Designing a minibinder for a Desulfobotulus methyltransferase

The target is a methyltransferase family protein from Desulfobotulus, or possibly one domain of it. The site spans helices and neighbouring loops, mixing nonpolar side chains with charged ones, many of them glutamates.

Target sequence: MNEEPIAAGKSSFELLDRQRLKDALGPLEGLVILDAACGAGNYTLALARWTGLHSRIYAVDLWEKGIFDLRKRIEDAGFTHIQALVADLSQGTTLAPESVDICLAATVLHDLALEGKAEGMLQALARTLKPGGRLAVVEFEKVAGPPGPPEHIRLSPEELTEMVRPFGFSLQETRPVGELLYLAVFSKQDQ

The binder has 87 residues and meets the site with two helices.

Starting design: SAASARAEELRELRFWLALLERVLIYLQDRLAELQQEAEADARGEIGENGPPTEEDRAQRRRNIVRARRQRVATRRRIADSERRIAQ

A model of the two together, with the target as the first chain:
Amino acid sequence: MNEEPIAAGKSSFELLDRQRLKDALGPLEGLVILDAACGAGNYTLALARWTGLHSRIYAVDLWEKGIFDLRKRIEDAGFTHIQALVADLSQGTTLAPESVDICLAATVLHDLALEGKAEGMLQALARTLKPGGRLAVVEFEKVAGPPGPPEHIRLSPEELTEMVRPFGFSLQETRPVGELLYLAVFSKQDQ
Amino acid sequence: SAASARAEELRELRFWLALLERVLIYLQDRLAELQQEAEADARGEIGENGPPTEEDRAQRRRNIVRARRQRVATRRRIADSERRIAQ
Repeated sequence: MNEEPIAAGKSSFELLDRQRLKDALGPLEGLVILDAACGAGNYTLALARWTGLHSRIYAVDLWEKGIFDLRKRIEDAGFTHIQALVADLSQGTTLAPESVDICLAATVLHDLALEGKAEGMLQALARTLKPGGRLAVVEFEKVAGPPGPPEHIRLSPEELTEMVRPFGFSLQETRPVGELLYLAVFSKQDQ
Repeated sequence: SAASARAEELRELRFWLALLERVLIYLQDRLAELQQEAEADARGEIGENGPPTEEDRAQRRRNIVRARRQRVATRRRIADSERRIAQ
């Protein structure tokens, strides 16, 4: 039985400096991109606007209604290079191994850690990424909110790095991407 | 070396243990808040936003069940991490 996501009050996308995220991700044309646990798909639609027909975007979330609504928004906007899928990535993925250039996990890892699902998600992402592929994580700075989750469940860049390291990810950079938001980019190591 | 591999394992276990302990505190606080809201509602207390709808009450019940399940799972993971550290 699929569960609705826990409401946090305000979407992280409203706090995002979209240009900073776009610049930090670099050129996306020609890439296969996964928006992991995409929720309502605001990051998915931003990625779609930054790319064209030579890129492919997969948007995956366990939330059936959210994916249904996202598919309608994709259709209404005329995007043809995006596929929205209902799946629990913490239990694995239907995407082929080593088929994705970039995985984006935007403000979801703190919730997945809360639910005991972070390890399964990271294992699935590591399997799905190409060698040398990138894991891009947007999270809240570890300071008192609101907006965002309570400080003690937020993940600092250091904690995030330690969380992903056992799955073969090494930190390449961190930078701010909005008020109270940072981006950490990891590369997948071959071994 | 086996000693180096064990040292890395312990570092990872201690990281998860510390995170899980923070998660447990969050869940306990969250449950206390939800239970207080349910008790106030049962007493007929009306807040600034008016009385909750039946949909609001149903969502609160689901949130309580979810948080309780998460707390049980978190306690289990803490115990497992502690057991593996002791090995």

Every gain, loss or lack of change described here is estimated by computation rather than measured, as are the structures. Each step makes substitutions in the best design so far, and they carry forward only if the variant replaces it.

1. What do R11P, E12K and R22K do together? In the binder's first helix, Arg11 sits near the like-charged target Arg165, and Glu12 rests on target Pro166. Arg22, though close to target Lys142, forms a salt bridge with target Glu159 and hydrogen-bonds to the backbone of target His152. Result: Computed binding goes down, with no reliable placement of the binder. Proline may disturb the helix, and lysine may not reproduce arginine's bonds, but these effects cannot be separated.

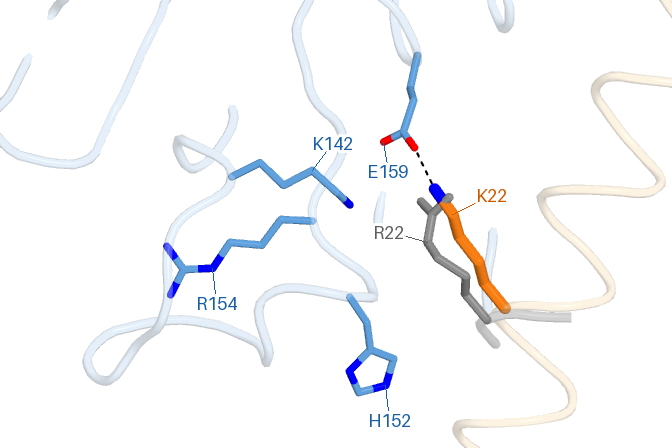
R22K, with the old side chain gray, the new one orange, and target Lys142, His152, Arg154 and Glu159 blue. Dashes in these pictures mark polar contacts in a single prediction; a bond that most other predictions lack is treated as absent in the text.

2. How does L27W fare? Leu27, in the first helix, lies against target Leu114. Result: The variant is predicted to bind far more tightly and becomes the best design so far. Trp27 keeps that contact and adds a hydrogen bond to the Leu114 backbone, so it probably helps by combining a broad nonpolar ring with an NH donor. Elsewhere, binder Trp16, Arg22 and Ile25 gain contacts with target Ala118, Arg154 and His152, respectively, while binder Tyr26 and Arg77 lose target Ile153 and Glu119.

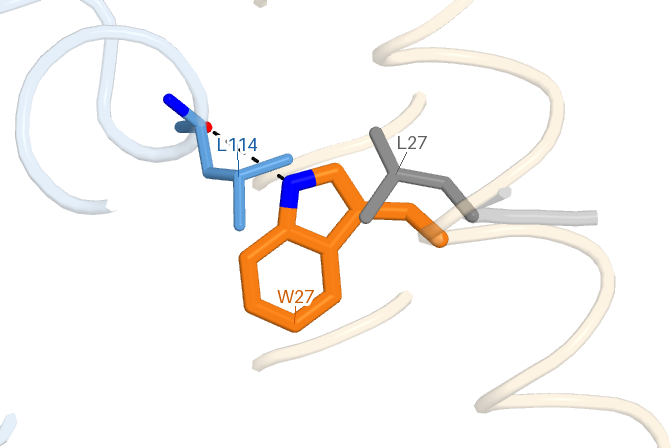
L27W beside target Leu114.

3. What follows from E8L with Y26Q? In the first helix, Glu8 only grazes target Arg165, while Tyr26 covers target Leu114 and Pro150. Result: The pair is predicted to be very damaging, and no clear binding position emerges. Polar glutamine may suit this nonpolar patch poorly, though E8L could share the blame.

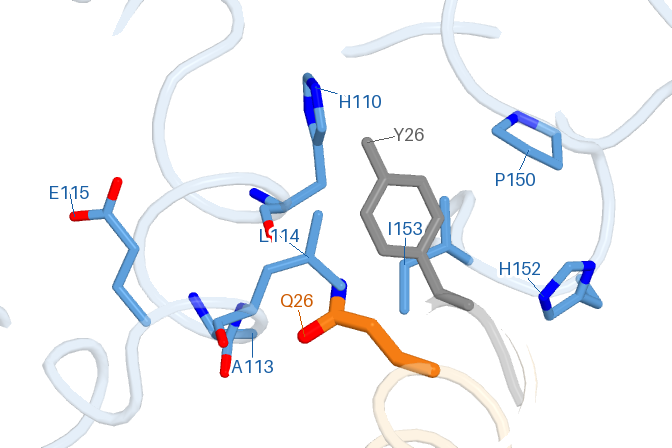
Y26Q, overlaid on the earlier pose, near target Leu114, Pro150, His152 and Ile153.

4. What about F15R alone? Phe15, in the first helix, presses against target Glu159, Glu162 and Met163. Result: This is expected to be a much weaker binder, with no well-defined complex. Arginine might seem a match for the glutamates, but the spot probably favors a ring lying across their carbon stems and the methionine.

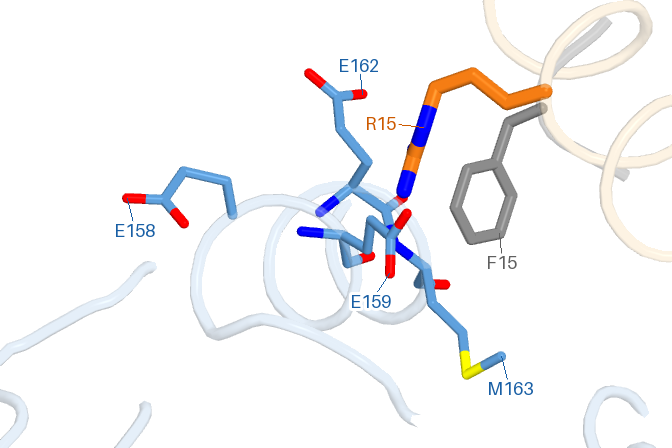
F15R, overlaid on the earlier pose, near target Glu159, Glu162 and Met163.

5. What does R66Q change? From the second helix, Arg66 leans on target Glu115 and hydrogen-bonds to the target backbone at Leu114 and Glu115. Result: Computed binding goes down sharply, and the binder's position becomes uncertain. Glutamine can donate hydrogen bonds, but this acidic region likely calls for arginine's reach and positive charge.

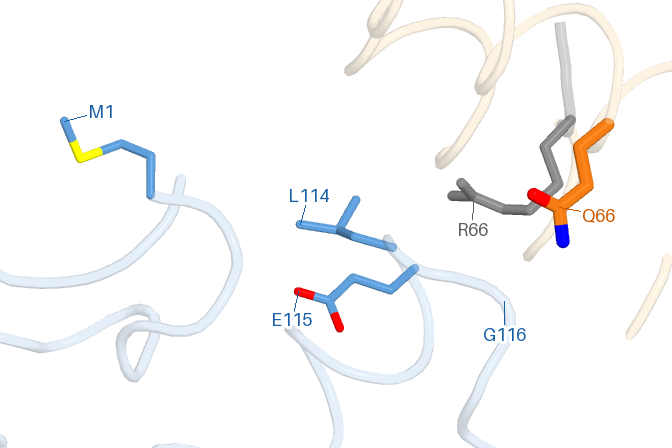
R66Q near target Met1, Leu114, Glu115 and Gly116.

6. How do W27V, Q59M and N63S fare? Trp27 holds target Leu114 through packing and a backbone hydrogen bond. In the second helix, Gln59 brushes target Met1 and Asn2, and Asn63 brushes Met1. Result: The set is predicted to impair binding greatly, leaving no dependable structure of the complex. Valine lacks tryptophan's area and donor, making W27V the likeliest cause, although it is not isolated.

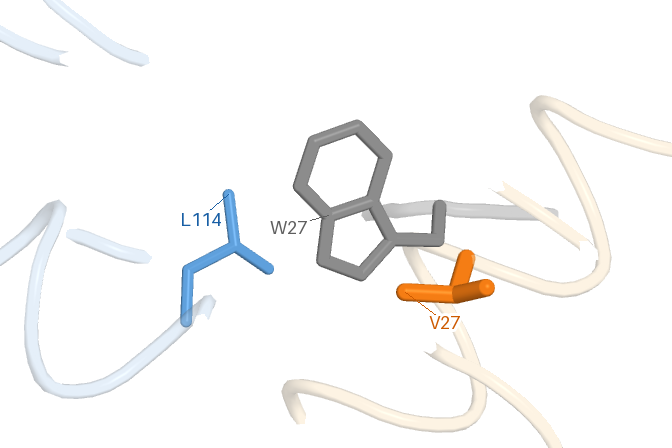
W27V beside target Leu114.

7. What happens with R30F and R66E? Arg30, in the first helix, has no lasting target contact, while Arg66 bonds to the backbone of target Leu114 and Glu115. Result: The variant is predicted to bind far more weakly and finds no settled position. Glutamate at 66 plausibly repels target Glu115, while the part R30F plays is unknown.

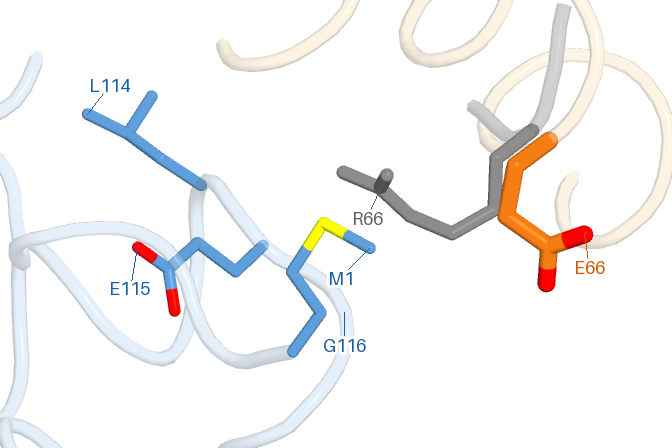
R66E near target Leu114, Glu115 and Gly116.

8. What comes of F15I, L19V and R66L? Phe15 meets target Glu159, Glu162 and Met163, and Leu19, a turn along, skims target Ala113, Leu155 and Met163. Arg66 engages target Leu114 and Glu115. Result: Computed binding goes down steeply, without a trustworthy pose. Nonpolar replacements apparently do not make up for the lost ring and charge, though no single substitution can be blamed.

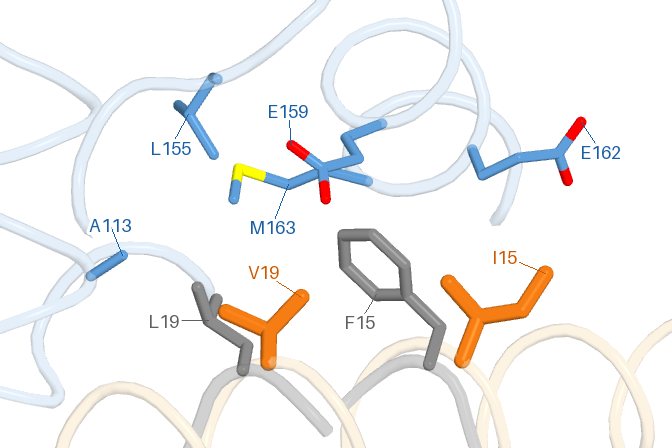
F15I and L19V near target Ala113, Leu155, Glu159, Glu162 and Met163.

9. What is the effect of F15N, Y26H and W27L? Phe15 sits on the target helix bearing Met163, Tyr26 on target Leu114 and Pro150, and Trp27 on that same leucine. Result: The trio is predicted to be highly damaging, and the interface is left undefined. Undoing the favorable substitution from step 2 probably contributes, as may the smaller, more polar side chains at 15 and 26.

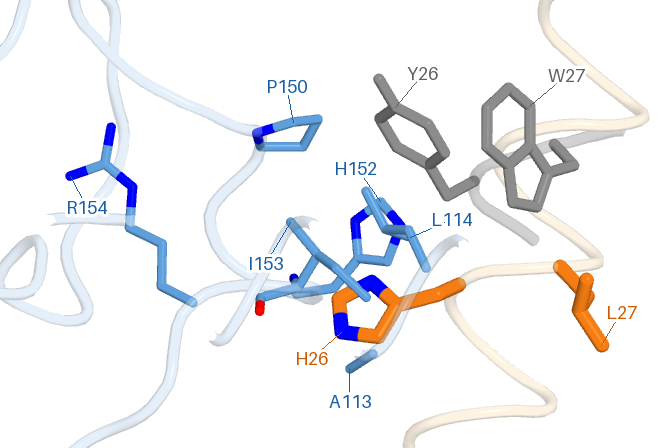
Y26H and W27L, overlaid on the earlier pose, near target Leu114, Pro150 and His152.

10. How about F15N with Y26M? Phe15 contacts target Glu159, Glu162 and Met163, and Tyr26 contacts target Leu114 and Pro150. Result: The design is expected to be a far weaker binder and cannot be placed with confidence. Methionine keeps position 26 nonpolar, so suspicion falls mainly, without proof, on F15N.

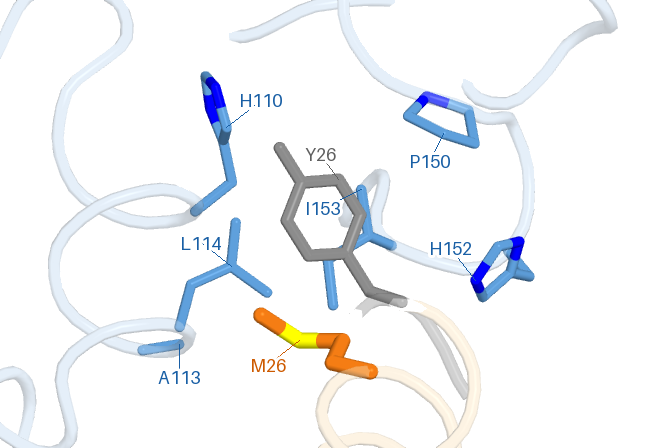
Y26M, overlaid on the earlier pose, near target Leu114, Pro150 and Ile153.

11. What do W16N and Q59Y bring? Trp16, in the first helix, spans target Ala118, Glu119 and Met163, whereas Gln59 hardly reaches target Met1 and Asn2. Result: They are predicted to impair binding severely, with no convincing arrangement on the target. Asparagine probably cannot cover what tryptophan did, although a bulky Tyr59 might also interfere.

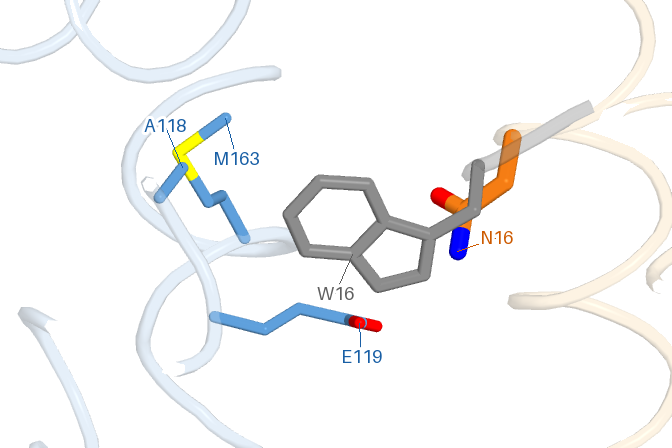
W16N, overlaid on the earlier pose, near target Ala118, Glu119 and Met163.

12. What if N63W accompanies R66Q? Asn63 lightly touches target Met1, and Arg66 bonds to the target backbone at Leu114 and Glu115. Result: Computed binding goes far down, and the pose is unresolved. R66Q alone has a similar effect, so the added tryptophan appears not to compensate.

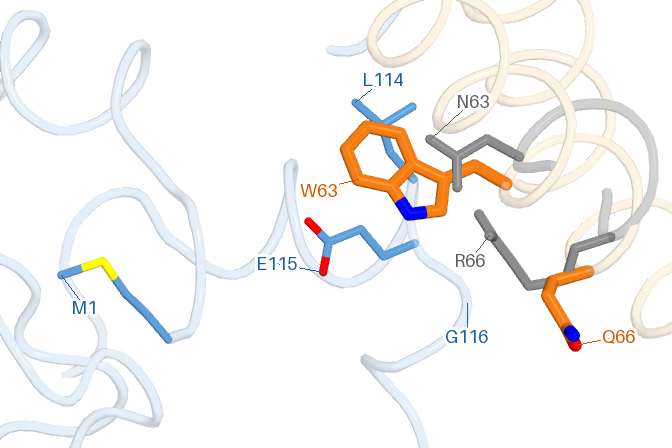
R66Q and N63W near target Met1, Leu114 and Glu115.

13. How do R22Y, Y26H and R30I fare? Arg22 pairs with target Glu159 and bonds to the backbone of target His152 and Arg154. Tyr26 lies on target Leu114 and Pro150, and Arg30 has no consistent partner. Result: This variant is predicted to bind much more weakly, in no definite orientation. Losing the salt bridge and hydrogen bonds of Arg22 is one plausible cause, and a more polar position 26 is another.

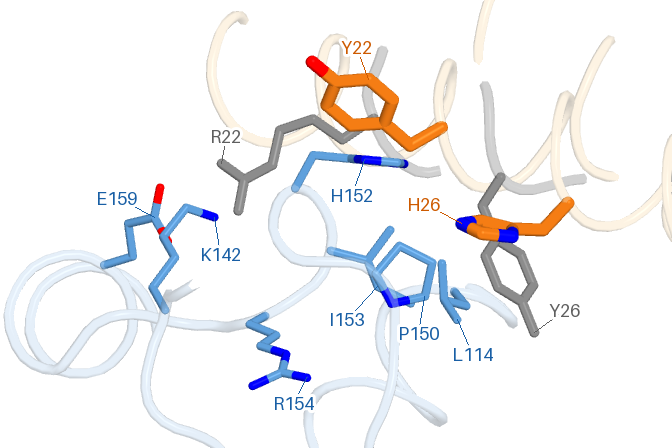
R22Y and Y26H near target Leu114, Pro150, His152, Arg154 and Glu159.

14. What does F15L do alone? The Phe15 ring rests across target Glu159, Glu162 and Met163. Result: Even this conservative substitution is predicted to be very damaging, and no reliable complex is modelled. Nonpolar character seems insufficient here, which suggests that the ring's size and flat shape matter.

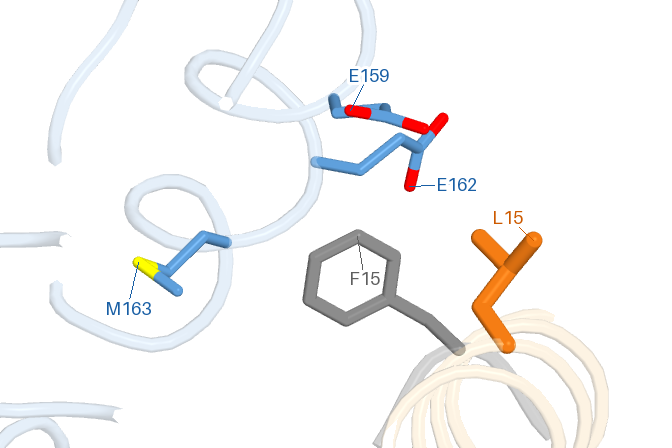
F15L, overlaid on the earlier pose, near target Glu159, Glu162 and Met163.

15. What follows from Y26V with Q59N? Tyr26 covers target Leu114 and Pro150, and Gln59 grazes target Met1 and Asn2. Result: The pair is predicted to be advantageous and gives the best design so far. Val26 keeps both contacts, suggesting that a small nonpolar group can serve, while Asn59 has no regular partner. Binder Arg11 gains a salt bridge to target Glu162 and contact with target Arg165, and binder Leu19 settles onto target Leu155. Binder Trp16, Arg22 and Arg66 lose some contact. Neither substitution can be credited alone.

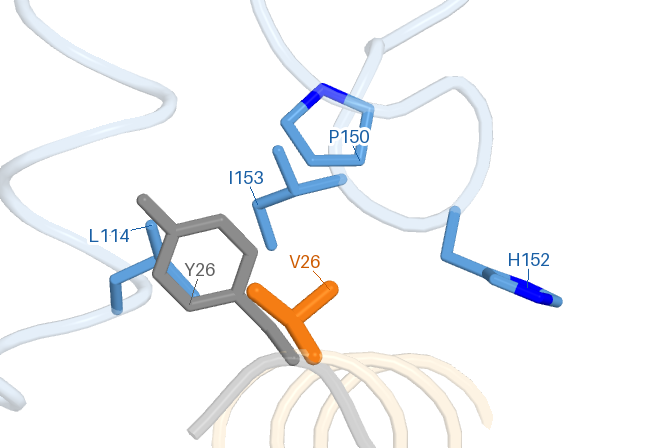
Y26V near target Leu114, Pro150, His152 and Ile153.

16. What happens with E12R, V26Y and E82R? Glu12 rests on target Pro166 and Val26 on target Leu114 and Pro150, while Glu82, in the second helix, makes no lasting contact. Result: Computed binding goes up, and all three are kept. Arg12 stays on target Pro166, Tyr26 adds target Ile153 to valine's contacts, and Arg82 remains unpartnered. Binder Trp16 regains target Ala118, and binder Arg69 forms a salt bridge with target Glu3. Broader packing or added positive charge near an acidic site may help, but the contacts do not settle which.

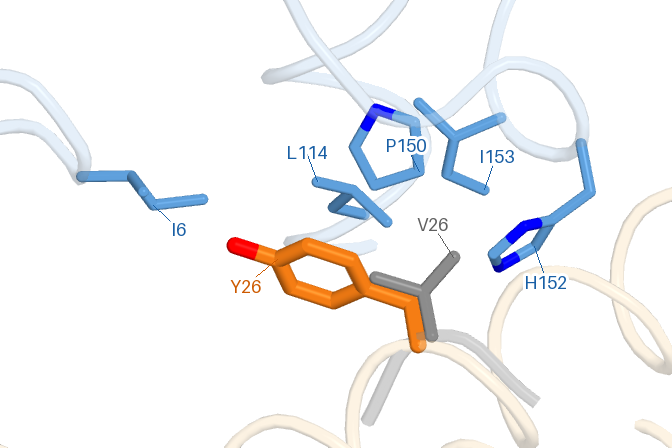
V26Y near target Ile6, Leu114, Pro150 and Ile153.

The design from step 16 is the best overall. It differs from the start by E12R, L27W, Q59N and E82R, and is expected to be a far stronger binder.

Final design: SAASARAEELRRLRFWLALLERVLIYWQDRLAELQQEAEADARGEIGENGPPTEEDRANRRRNIVRARRQRVATRRRIADSRRRIAQ

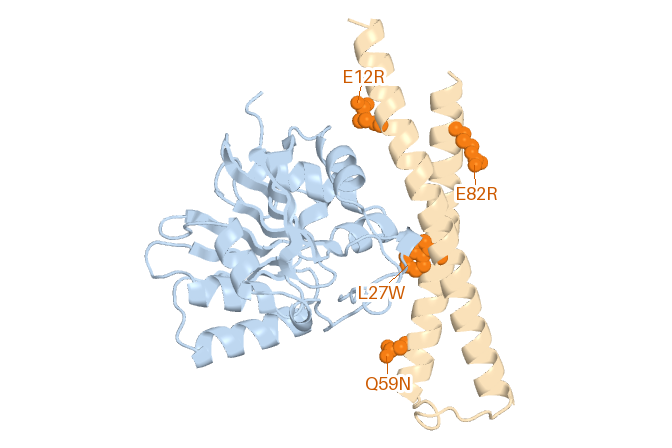
The final complex, with the target pale blue, the binder pale orange, and side chains that differ from the start as orange spheres.

The predictions favor aromatic anchors on the binder's first helix. Single substitutions support Phe15, against target Glu159, Glu162 and Met163, and Trp27, which both covers target Leu114 and bonds to its backbone. Trp16 and Arg22 also look worth keeping, though they change only in combinations. Binder position 26 accepts tyrosine or valine over target Leu114 and Pro150.

The predictions also favor arginines facing the target's glutamates, most clearly binder Arg66. In the final model it pairs with target Glu115, rests on target Ile6 and bonds to the backbone of target Glu4. Binder Arg11, Arg22, Arg69 and Arg77 pair with target Glu162, Glu159, Glu3 and Glu119, respectively.

By the same predictions, it is best to avoid shrinking the rings at binder positions 15, 16 and 27, trading Phe15 for a charge, or making position 66 neutral or acidic. Proline within the first helix and polar replacements at 26 are also suspect, on less direct evidence.